# Shaping a minibinder against an antibiotic biosynthesis monooxygenase

The target was an antibiotic biosynthesis monooxygenase from Actinomycetes. Its binding site combined a helical stretch bearing aromatic and acidic side chains, neighbouring strands, and a glycine-rich loop.

Target sequence: MPYVHVAHTPGQSLADYRAVAAEAVGDDPPQGLLVSIAGDADGALHTVDVWDSQASADRFAAERLFPAFQKTGRGPGAEATYVVFETDQVSLDGGAR

Starting binder, 63 residues long: SPPTRIELMILFYKLFGALKRKEMTGEEKAEFDRLSERLKKAVSEDDDAEIARVLKGLGKLAA

Predicted complex (target, then binder):
């Protein structure tokens, strides 16, 4: 079931996002990532990531993302908030069923 | 009742945020690395009880 991770990170920006992504992803796209959106708004970084499953998202977080946060020092701070849910209501231009 | 996998992973993000405020010693960084390896294994094995144990270790580092 598709798995959605929404983050709101006051005090961070796309520059922070890109630094972390360079370390965590580089040229090796994570397995199971369907959509990745990041943007600056109202002095905060906002991200939406949609995965094909929670297992895919948790694997990326544990294997690649958390180590990248540690190495770069540019991960989200204590004030970050998260909304996480599973849904089958995902629609894109001619996307898979 | 035990926490869900979703609750466990959100707590991981929160604990990383708390650790960002803290200057960790070399010993604390080494413990973080050991906990990170345990997390990778626990996630790959779908072992929620072990994920919860790793979280307790991270909580001590963040304290």
């Amino acid at each position: 079931m598709p798995y959605v991770h929404v983050a709101h990170t006051p005090g961070q920006s796309l520059a922070d996002y890109r630094a972390v992504a360079a370390e965590a992803v580089g040229d090796d796209p994570p397995q199971g990532l369907l959509v990745s959106i990041a943007g600056d708004a109202d002095g905060a970084l906002h991200t939406v990531d949609v995965w094909d499953s929670q297992a895919s998202a948790d694997r990326f977080a544990a294997e690649r993302l958390f180590p990248a946060f540690q190495k770069t020092g540019r991960g989200p701070g204590a004030e970050a908030t998260y909304v996480v849910f599973e849904t089958d209501q995902v629609s894109l231009d001619g996307g898979a069923r | 009742s035990p926490p869900t996998r979703i609750e466990l992973m959100i707590l991981f993000y929160k604990l990383f945020g708390a650790l960002k405020r803290k200057e960790m010693t070399g010993e604390e960084k080494a413990e973080f690395d050991r906990l990170s390896e345990r997390l990778k294994k626990a996630v790959s094995e779908d072992d929620d009880a072990e994920i919860a144990r790793v979280l307790k270790g991270l909580g001590k580092l963040a304290a």

All structures and outcomes described here were computed rather than measured, so they are plausible but unconfirmed predictions.

The binder met the site with two helices. Each candidate was made from, and compared with, the best design so far, called the reference. Mutations always refer to the binder, and residues of the target are marked as such.

## The target's helical face

With Phe16Val and Ala18Ile, both in helix 1, the binder likely ranked far below the reference. Phe16 had rested against target Phe66 and Phe69, while Ala18 only grazed target Ala78. The candidate could not be placed reliably on the target. Loss of aromatic packing was a plausible cause, although the two mutations were not separated.

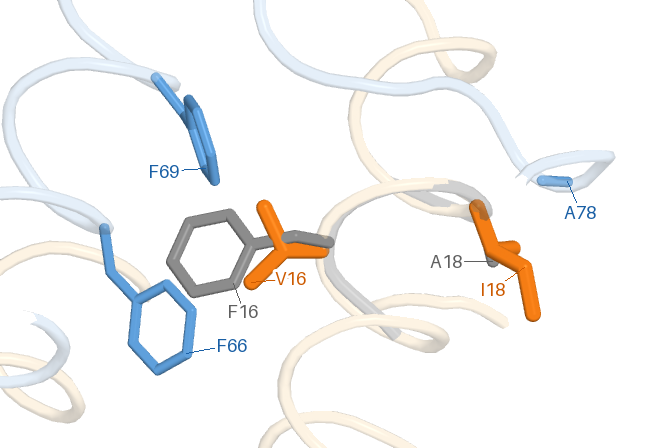
Phe16Val and Ala18Ile near target Phe66, Phe69 and Ala78, with old side chains gray, new ones orange and target residues blue. These views use one predicted model apiece and draw its polar contacts as dashes; a bond that most other predictions lack is treated as absent in the text.

Next, Arg5Glu in helix 1 was examined with Lys40Tyr in helix 2. Predicted binding was greatly diminished. Arg5 had formed a salt bridge with target Asp58, and Lys40 had lain against target Ala62 and Glu63. No dependable complex emerged, perhaps because the pair removed positive charges and added a negative one beside an acidic surface.

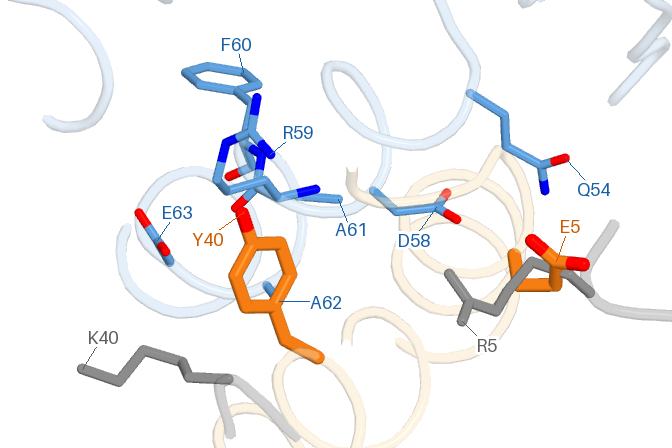
Arg5Glu and Lys40Tyr, overlaid on the reference pose, near target Gln54, Asp58, Ala62 and Glu63.

For Leu39Arg, the computed effect on binding was strongly unfavorable. Leu39, in helix 2, had covered target Ala62 and Phe66, and the variant had no well-defined binding mode. Arginine's charged tip is costly to remove from water, which probably made it a poor match for this nonpolar patch.

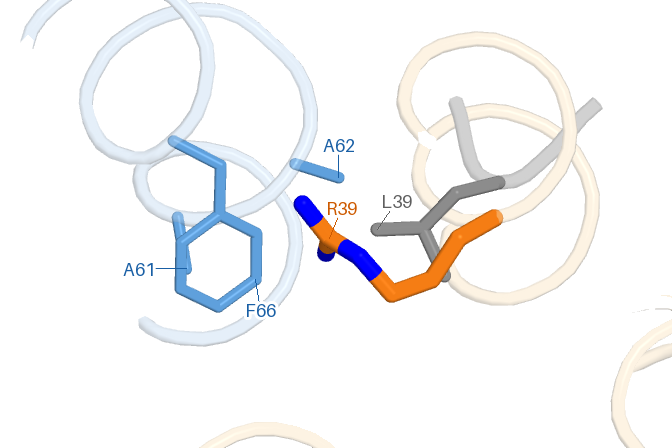
Leu39Arg, overlaid on the reference pose, beside target Ala61, Ala62 and Phe66.

Against the target, the Leu39Ala variant was predicted to perform far worse than the reference. Its placement was also uncertain. Alanine is nonpolar but presumably too short to reach target Ala62 and Phe66 as leucine had, suggesting that size mattered here along with polarity.

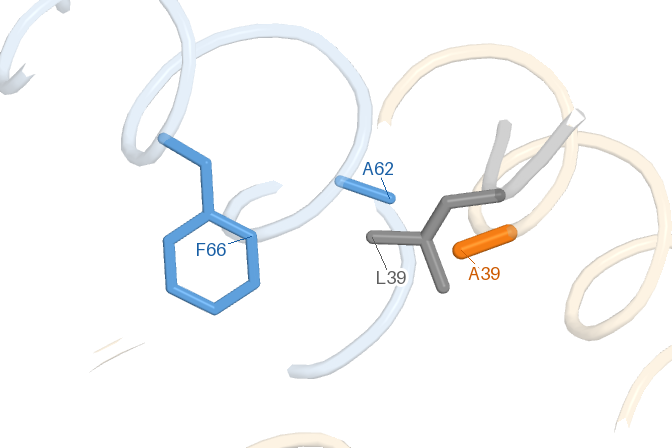
Leu39Ala, overlaid on the reference pose, facing target Ala62 and Phe66.

With Phe16Ile and Lys40His, modelled engagement of the target waned sharply. No trustworthy pose remained. Isoleucine could not offer the flat ring that had met target Phe66 and Phe69, and histidine, being mostly uncharged, would be a weaker partner than lysine for target Glu63. Either change could have been responsible.

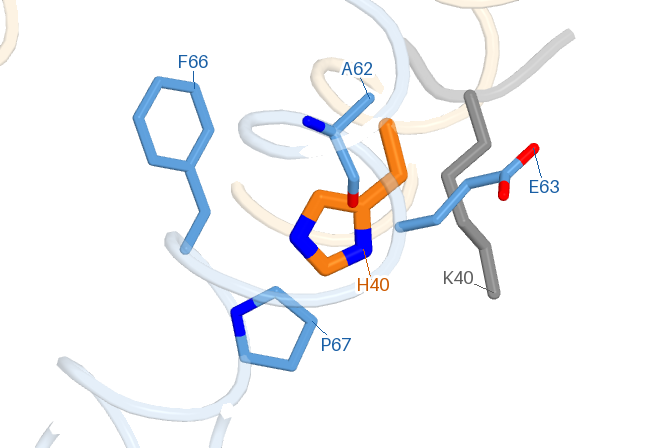
Lys40His near target Ala62, Glu63, Phe66 and Pro67.

Arg5Lys with Lys40Glu was predicted to be highly unfavorable for binding. The bound arrangement was unresolved. Lysine preserved the positive charge that had faced target Asp58, whereas glutamate reversed the one beside target Glu63. Repulsion was a reasonable suspect, though lysine might also have failed to reproduce arginine's salt bridge.

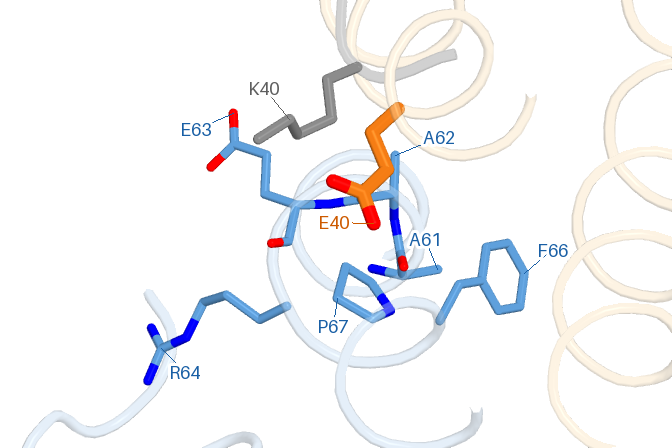
Lys40Glu, overlaid on the reference pose, near target Ala62, Glu63 and Arg64.

## The strands and the aromatic centre

With Ile6Leu and Ile10Tyr in helix 1, the binder likely fell far below the reference. Both isoleucines had touched target Val84, and Ile6 also met target Tyr3. The candidate found no convincing position. Compact branched side chains may have fitted these strands better than a reshaped one paired with a bulky ring.

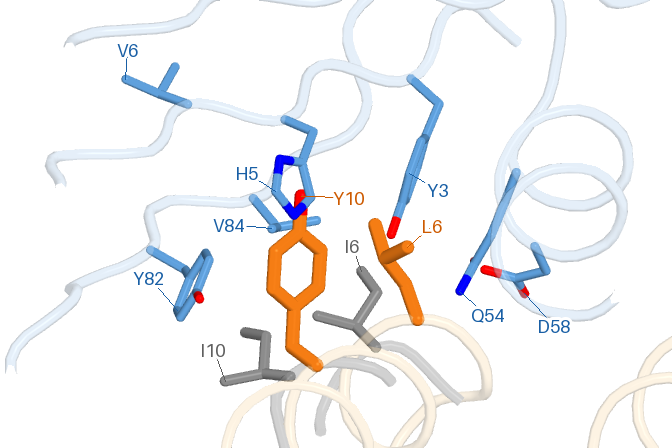
Ile6Leu and Ile10Tyr, overlaid on the reference pose, near target Tyr3, Tyr82 and Val84.

When Tyr13His was examined, expected binding was severely diminished. From the middle of helix 1, Tyr13 had spanned target His5, Leu65, Phe66, Phe69 and Tyr82. The smaller, more polar ring may have covered this cluster too poorly for the starting design to tolerate, but there was no reliable complex to inspect.

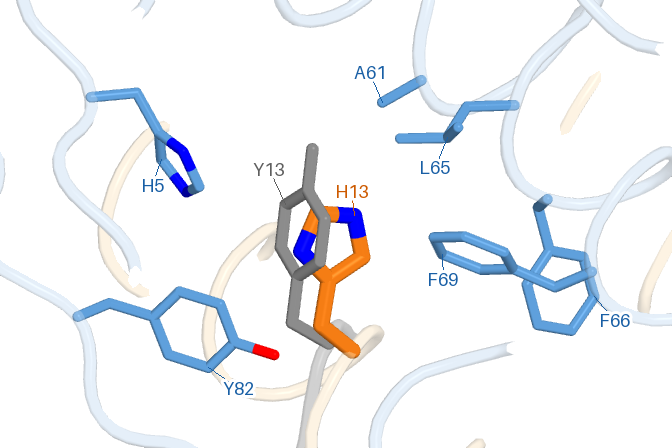
Tyr13His among target His5, Leu65, Phe66, Phe69 and Tyr82.

The predicted effect of Phe12Trp with Met24His was strongly unfavorable. Phe12, in helix 1, had leaned on target Phe66, while the loop residue Met24 only brushed target Gln70. The binder's position became uncertain. Crowding by the larger tryptophan was one possibility, though the loop mutation could also have contributed.

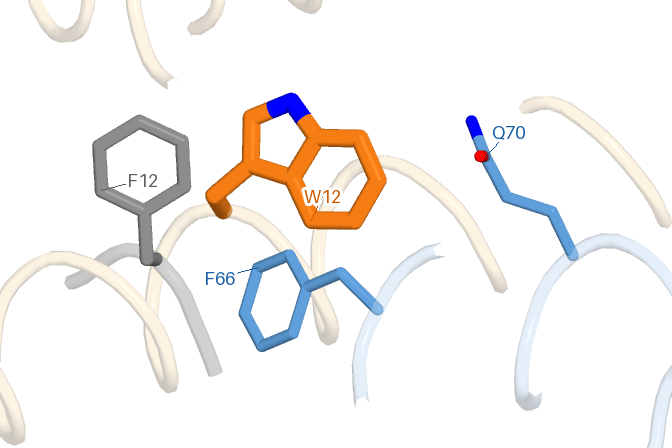
Phe12Trp beside target Phe66 and Gln70.

The variant carrying Ile6Leu alone performed worse than the reference in the predictions. Leucine still met target Tyr3 and Val84 and added target Gln54, and binder Ile10 reached target Tyr82. However, binder Arg5 lost its packing against target Gln54 and Asp58. Moving a side-chain branch thus seemed to disturb a neighbour, outweighing the new contacts.

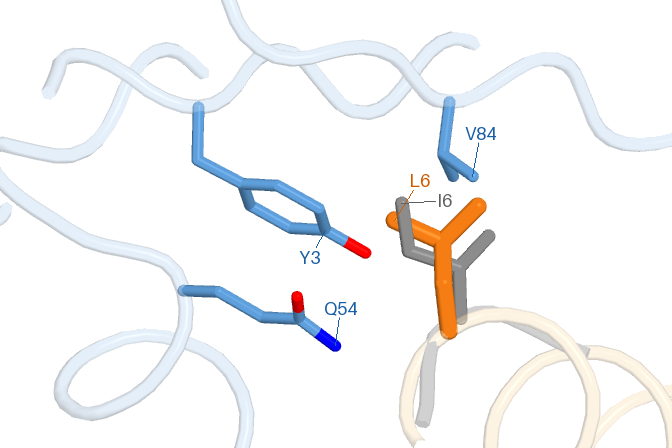
Ile6Leu against target Tyr3, Gln54 and Val84.

## The helix end and the glycine-rich loop

With Phe32Tyr, computed engagement of the target intensified greatly. This helix 2 residue stayed against target Gln70 and gained a hydrogen bond to the backbone of target Phe66. Tyrosine differs from phenylalanine only by a hydroxyl, so the gain probably came from adding that bond while preserving the packing. This candidate became the reference.

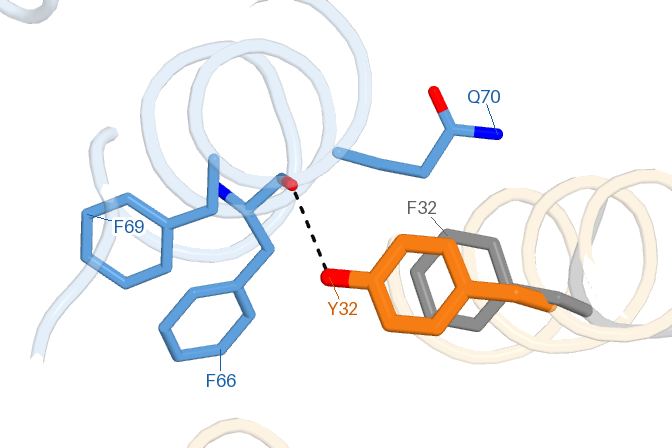
Phe32Tyr beside target Phe66, Phe69 and Gln70.

Ile6Val with Lys20Tyr was expected to be very unfavorable for binding. Valine kept target Val84 but lost target Tyr3. Late in helix 1, Lys20 had hydrogen-bonded to the backbone of target Gly75. Tyrosine did so too, bonded to the backbone of target Pro76, and lay against target Phe69 and the loop. The richer contacts did not explain the decline, which might have reflected the shortened residue 6 or an awkward fit of the ring.

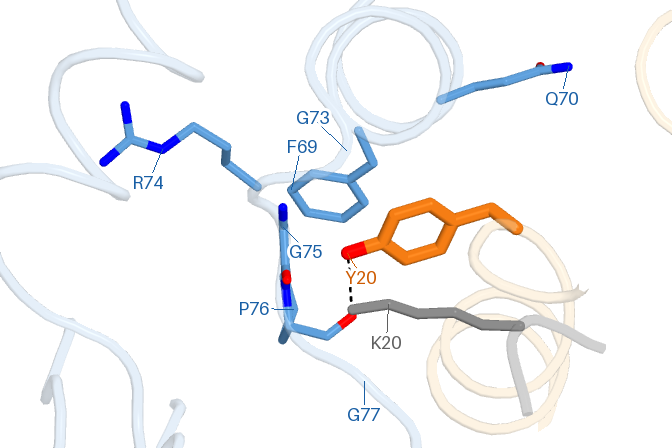
Lys20Tyr near target Phe69, Gly73, Gly75 and Pro76, with the old binder overlaid on the new pose.

With Lys20Ser and Tyr32Val, the binder likely ranked far above the reference. Serine kept the backbone bond to target Gly75 and nestled against target Phe69, Gln70 and Gly73. Valine still touched target Gln70 but gave up the bond to target Phe66. Elsewhere, binder Phe16 gained contact with target Gln70, and binder Arg21 bonded to the backbone of target Gly75.

Smaller side chains may have allowed a closer fit that more than repaid the lost tyrosine bond, although neither mutation could be credited alone. Both were carried forward in the new reference.

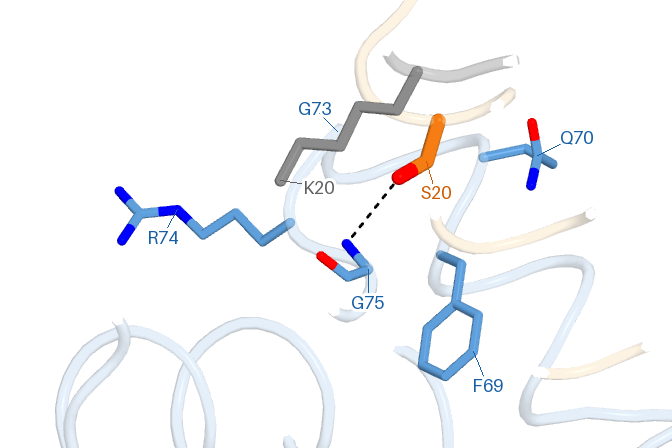
Lys20Ser near target Phe69, Gln70, Gly73 and Gly75, with the old binder overlaid on the new pose.

## The central cluster and its flanks

Ile6Ser was then examined with Tyr13Leu. Predicted binding was essentially unaffected. Serine exchanged nonpolar contact with target Tyr3 and Val84 for hydrogen bonds to target Tyr3 and Gln54. Leucine retained target Phe66, Phe69 and Tyr82 but lost target His5, Ala61 and Leu65, while binder Arg5 settled against target Asp58. Gains and losses may have balanced, and the reference was kept.

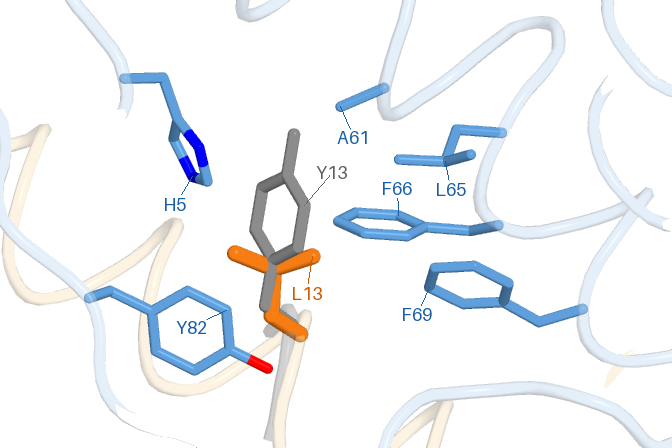
Tyr13Leu among target His5, Ala61, Leu65, Phe66, Phe69 and Tyr82.

For Tyr13Trp with Ser20Leu, the modelled effect was strongly unfavorable. Tryptophan kept most of tyrosine's partners, trading target Ala61 for Pro76. Leucine lost serine's bond to target Gly75 and its contact with target Gln70. Binder Phe16 gained target Phe69 but lost a backbone bond to target Gln70, and binder Met9 and Ile10 parted from target Phe66 and Tyr82, respectively. The added bulk may have shifted helix 1.

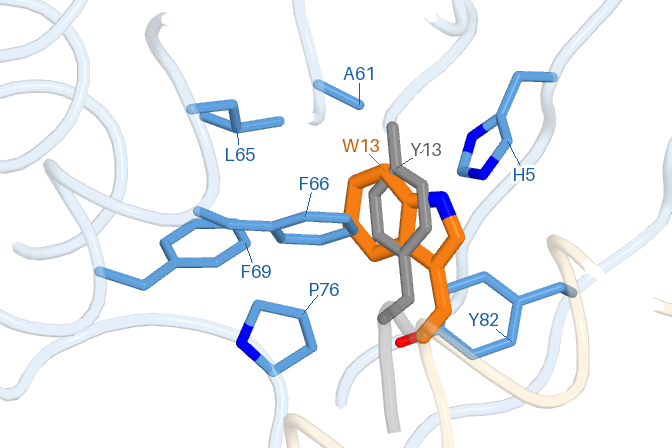
Tyr13Trp among target His5, Phe66, Phe69, Pro76 and Tyr82.

The variant combining Ile6Ser and Tyr13Trp was predicted to perform on par with the reference, which stayed in place. Serine replaced the strand contacts with a hydrogen bond to target Gln54, and tryptophan held all of tyrosine's partners except target Ala61. Tryptophan could therefore be accommodated, which pointed toward Ser20Leu as the previous candidate's problem, though the difference at binder position 6 left some doubt.

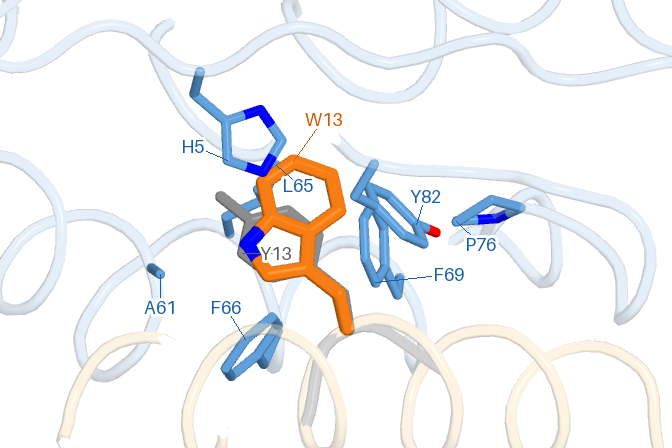
Tyr13Trp near target His5, Ala61, Leu65, Phe66, Phe69 and Tyr82.

With Arg5Ser and Leu39Met, expected engagement of the target waned steeply. Serine formed a hydrogen bond to target Gln54 in place of the salt bridge to target Asp58, while methionine met target Ala62 and Phe66 as leucine had. The missing charge pair was the more visible explanation, but a cost from the more flexible methionine could not be excluded.

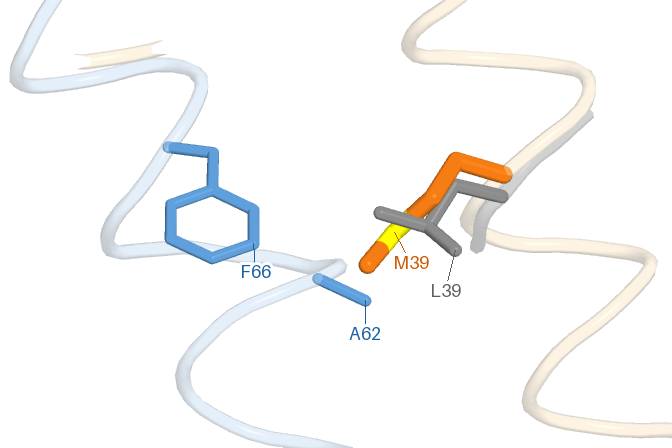
Leu39Met facing target Ala62 and Phe66.

Tyr13Gln was computed to be roughly neutral for binding and was not carried forward. Glutamine stayed against target Phe66, Phe69 and Tyr82 and hydrogen-bonded to target His5, perhaps offsetting lost contact with target Ala61 and Leu65. This reference apparently needed no ring here. Histidine's earlier result may have reflected its rigid geometry or the less forgiving starting design.

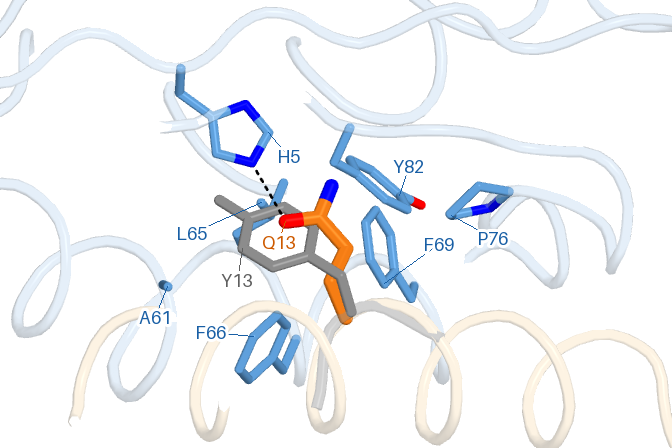
Tyr13Gln among target His5, Phe66, Phe69 and Tyr82.

With Phe12Val and Arg21His, the binder likely ranked alongside the reference, and neither mutation was adopted. Valine still reached target Phe66. At the end of helix 1, histidine preserved the backbone bond to target Gly75 while resting on target Arg74 instead of Gly77, and binder Lys40 gained contact with target Ala62. Keeping the main interactions seemed to be enough.

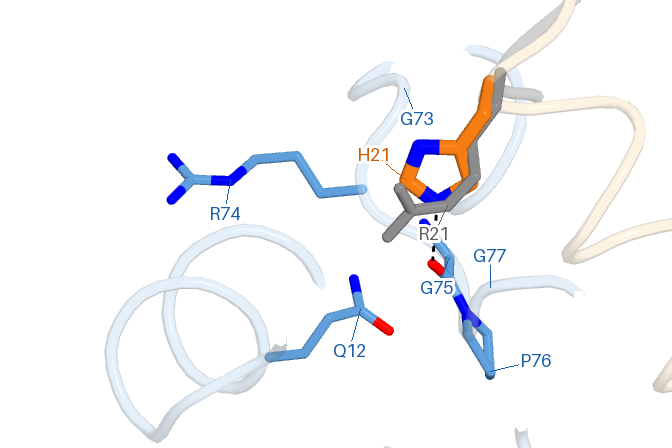
Arg21His beside target Arg74, Gly75, Pro76 and Gly77.

## The whole interface

The best design overall came from Lys20Ser with Tyr32Val and was predicted to bind far better than the start. Its net changes were Lys20Ser and Phe32Val.

Final sequence: SPPTRIELMILFYKLFGALSRKEMTGEEKAEVDRLSERLKKAVSEDDDAEIARVLKGLGKLAA

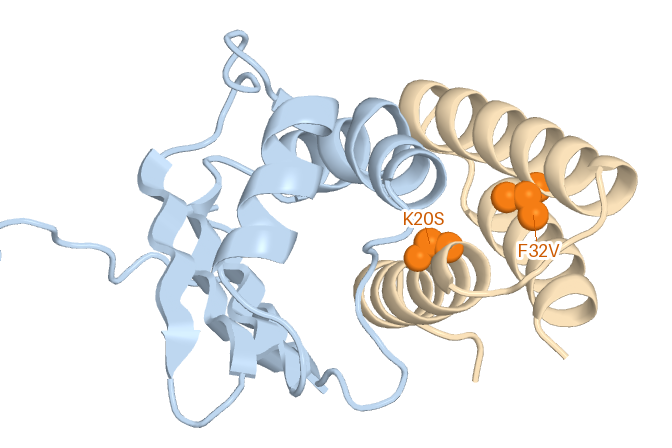
The final complex, with the target pale blue, the binder pale orange and side chains that differ from the start as orange spheres.

The predictions favored a nonpolar core around target Phe66, supplied by binder Met9, Phe12, Tyr13, Phe16 and Leu39. The evidence was clearest for keeping Leu39, where either a charged or a very short replacement was costly on its own. Paired mutations also argued for a ring at position 16. In the final background, position 13 accepted glutamine, or leucine or tryptophan alongside Ser6, and position 12 accepted valine alongside His21. In the starting background, His13 fared badly, as did pairs containing Trp12 or Tyr10.

Near the target's loop, the predictions favored a small hydrogen-bonding serine at binder position 20 together with valine at 32. While Lys20 remained, tyrosine at 32 was much preferred to phenylalanine. Over the strands, they supported Ile6 and Ile10, with serine tolerated at 6 in pairs and leucine disfavored.

They also favored keeping binder Arg5 and Lys40 opposite target Asp58 and Glu63. Removing or reversing those charges, or placing tyrosine or leucine at position 20, appeared best avoided, although these lessons rested on candidates with paired mutations.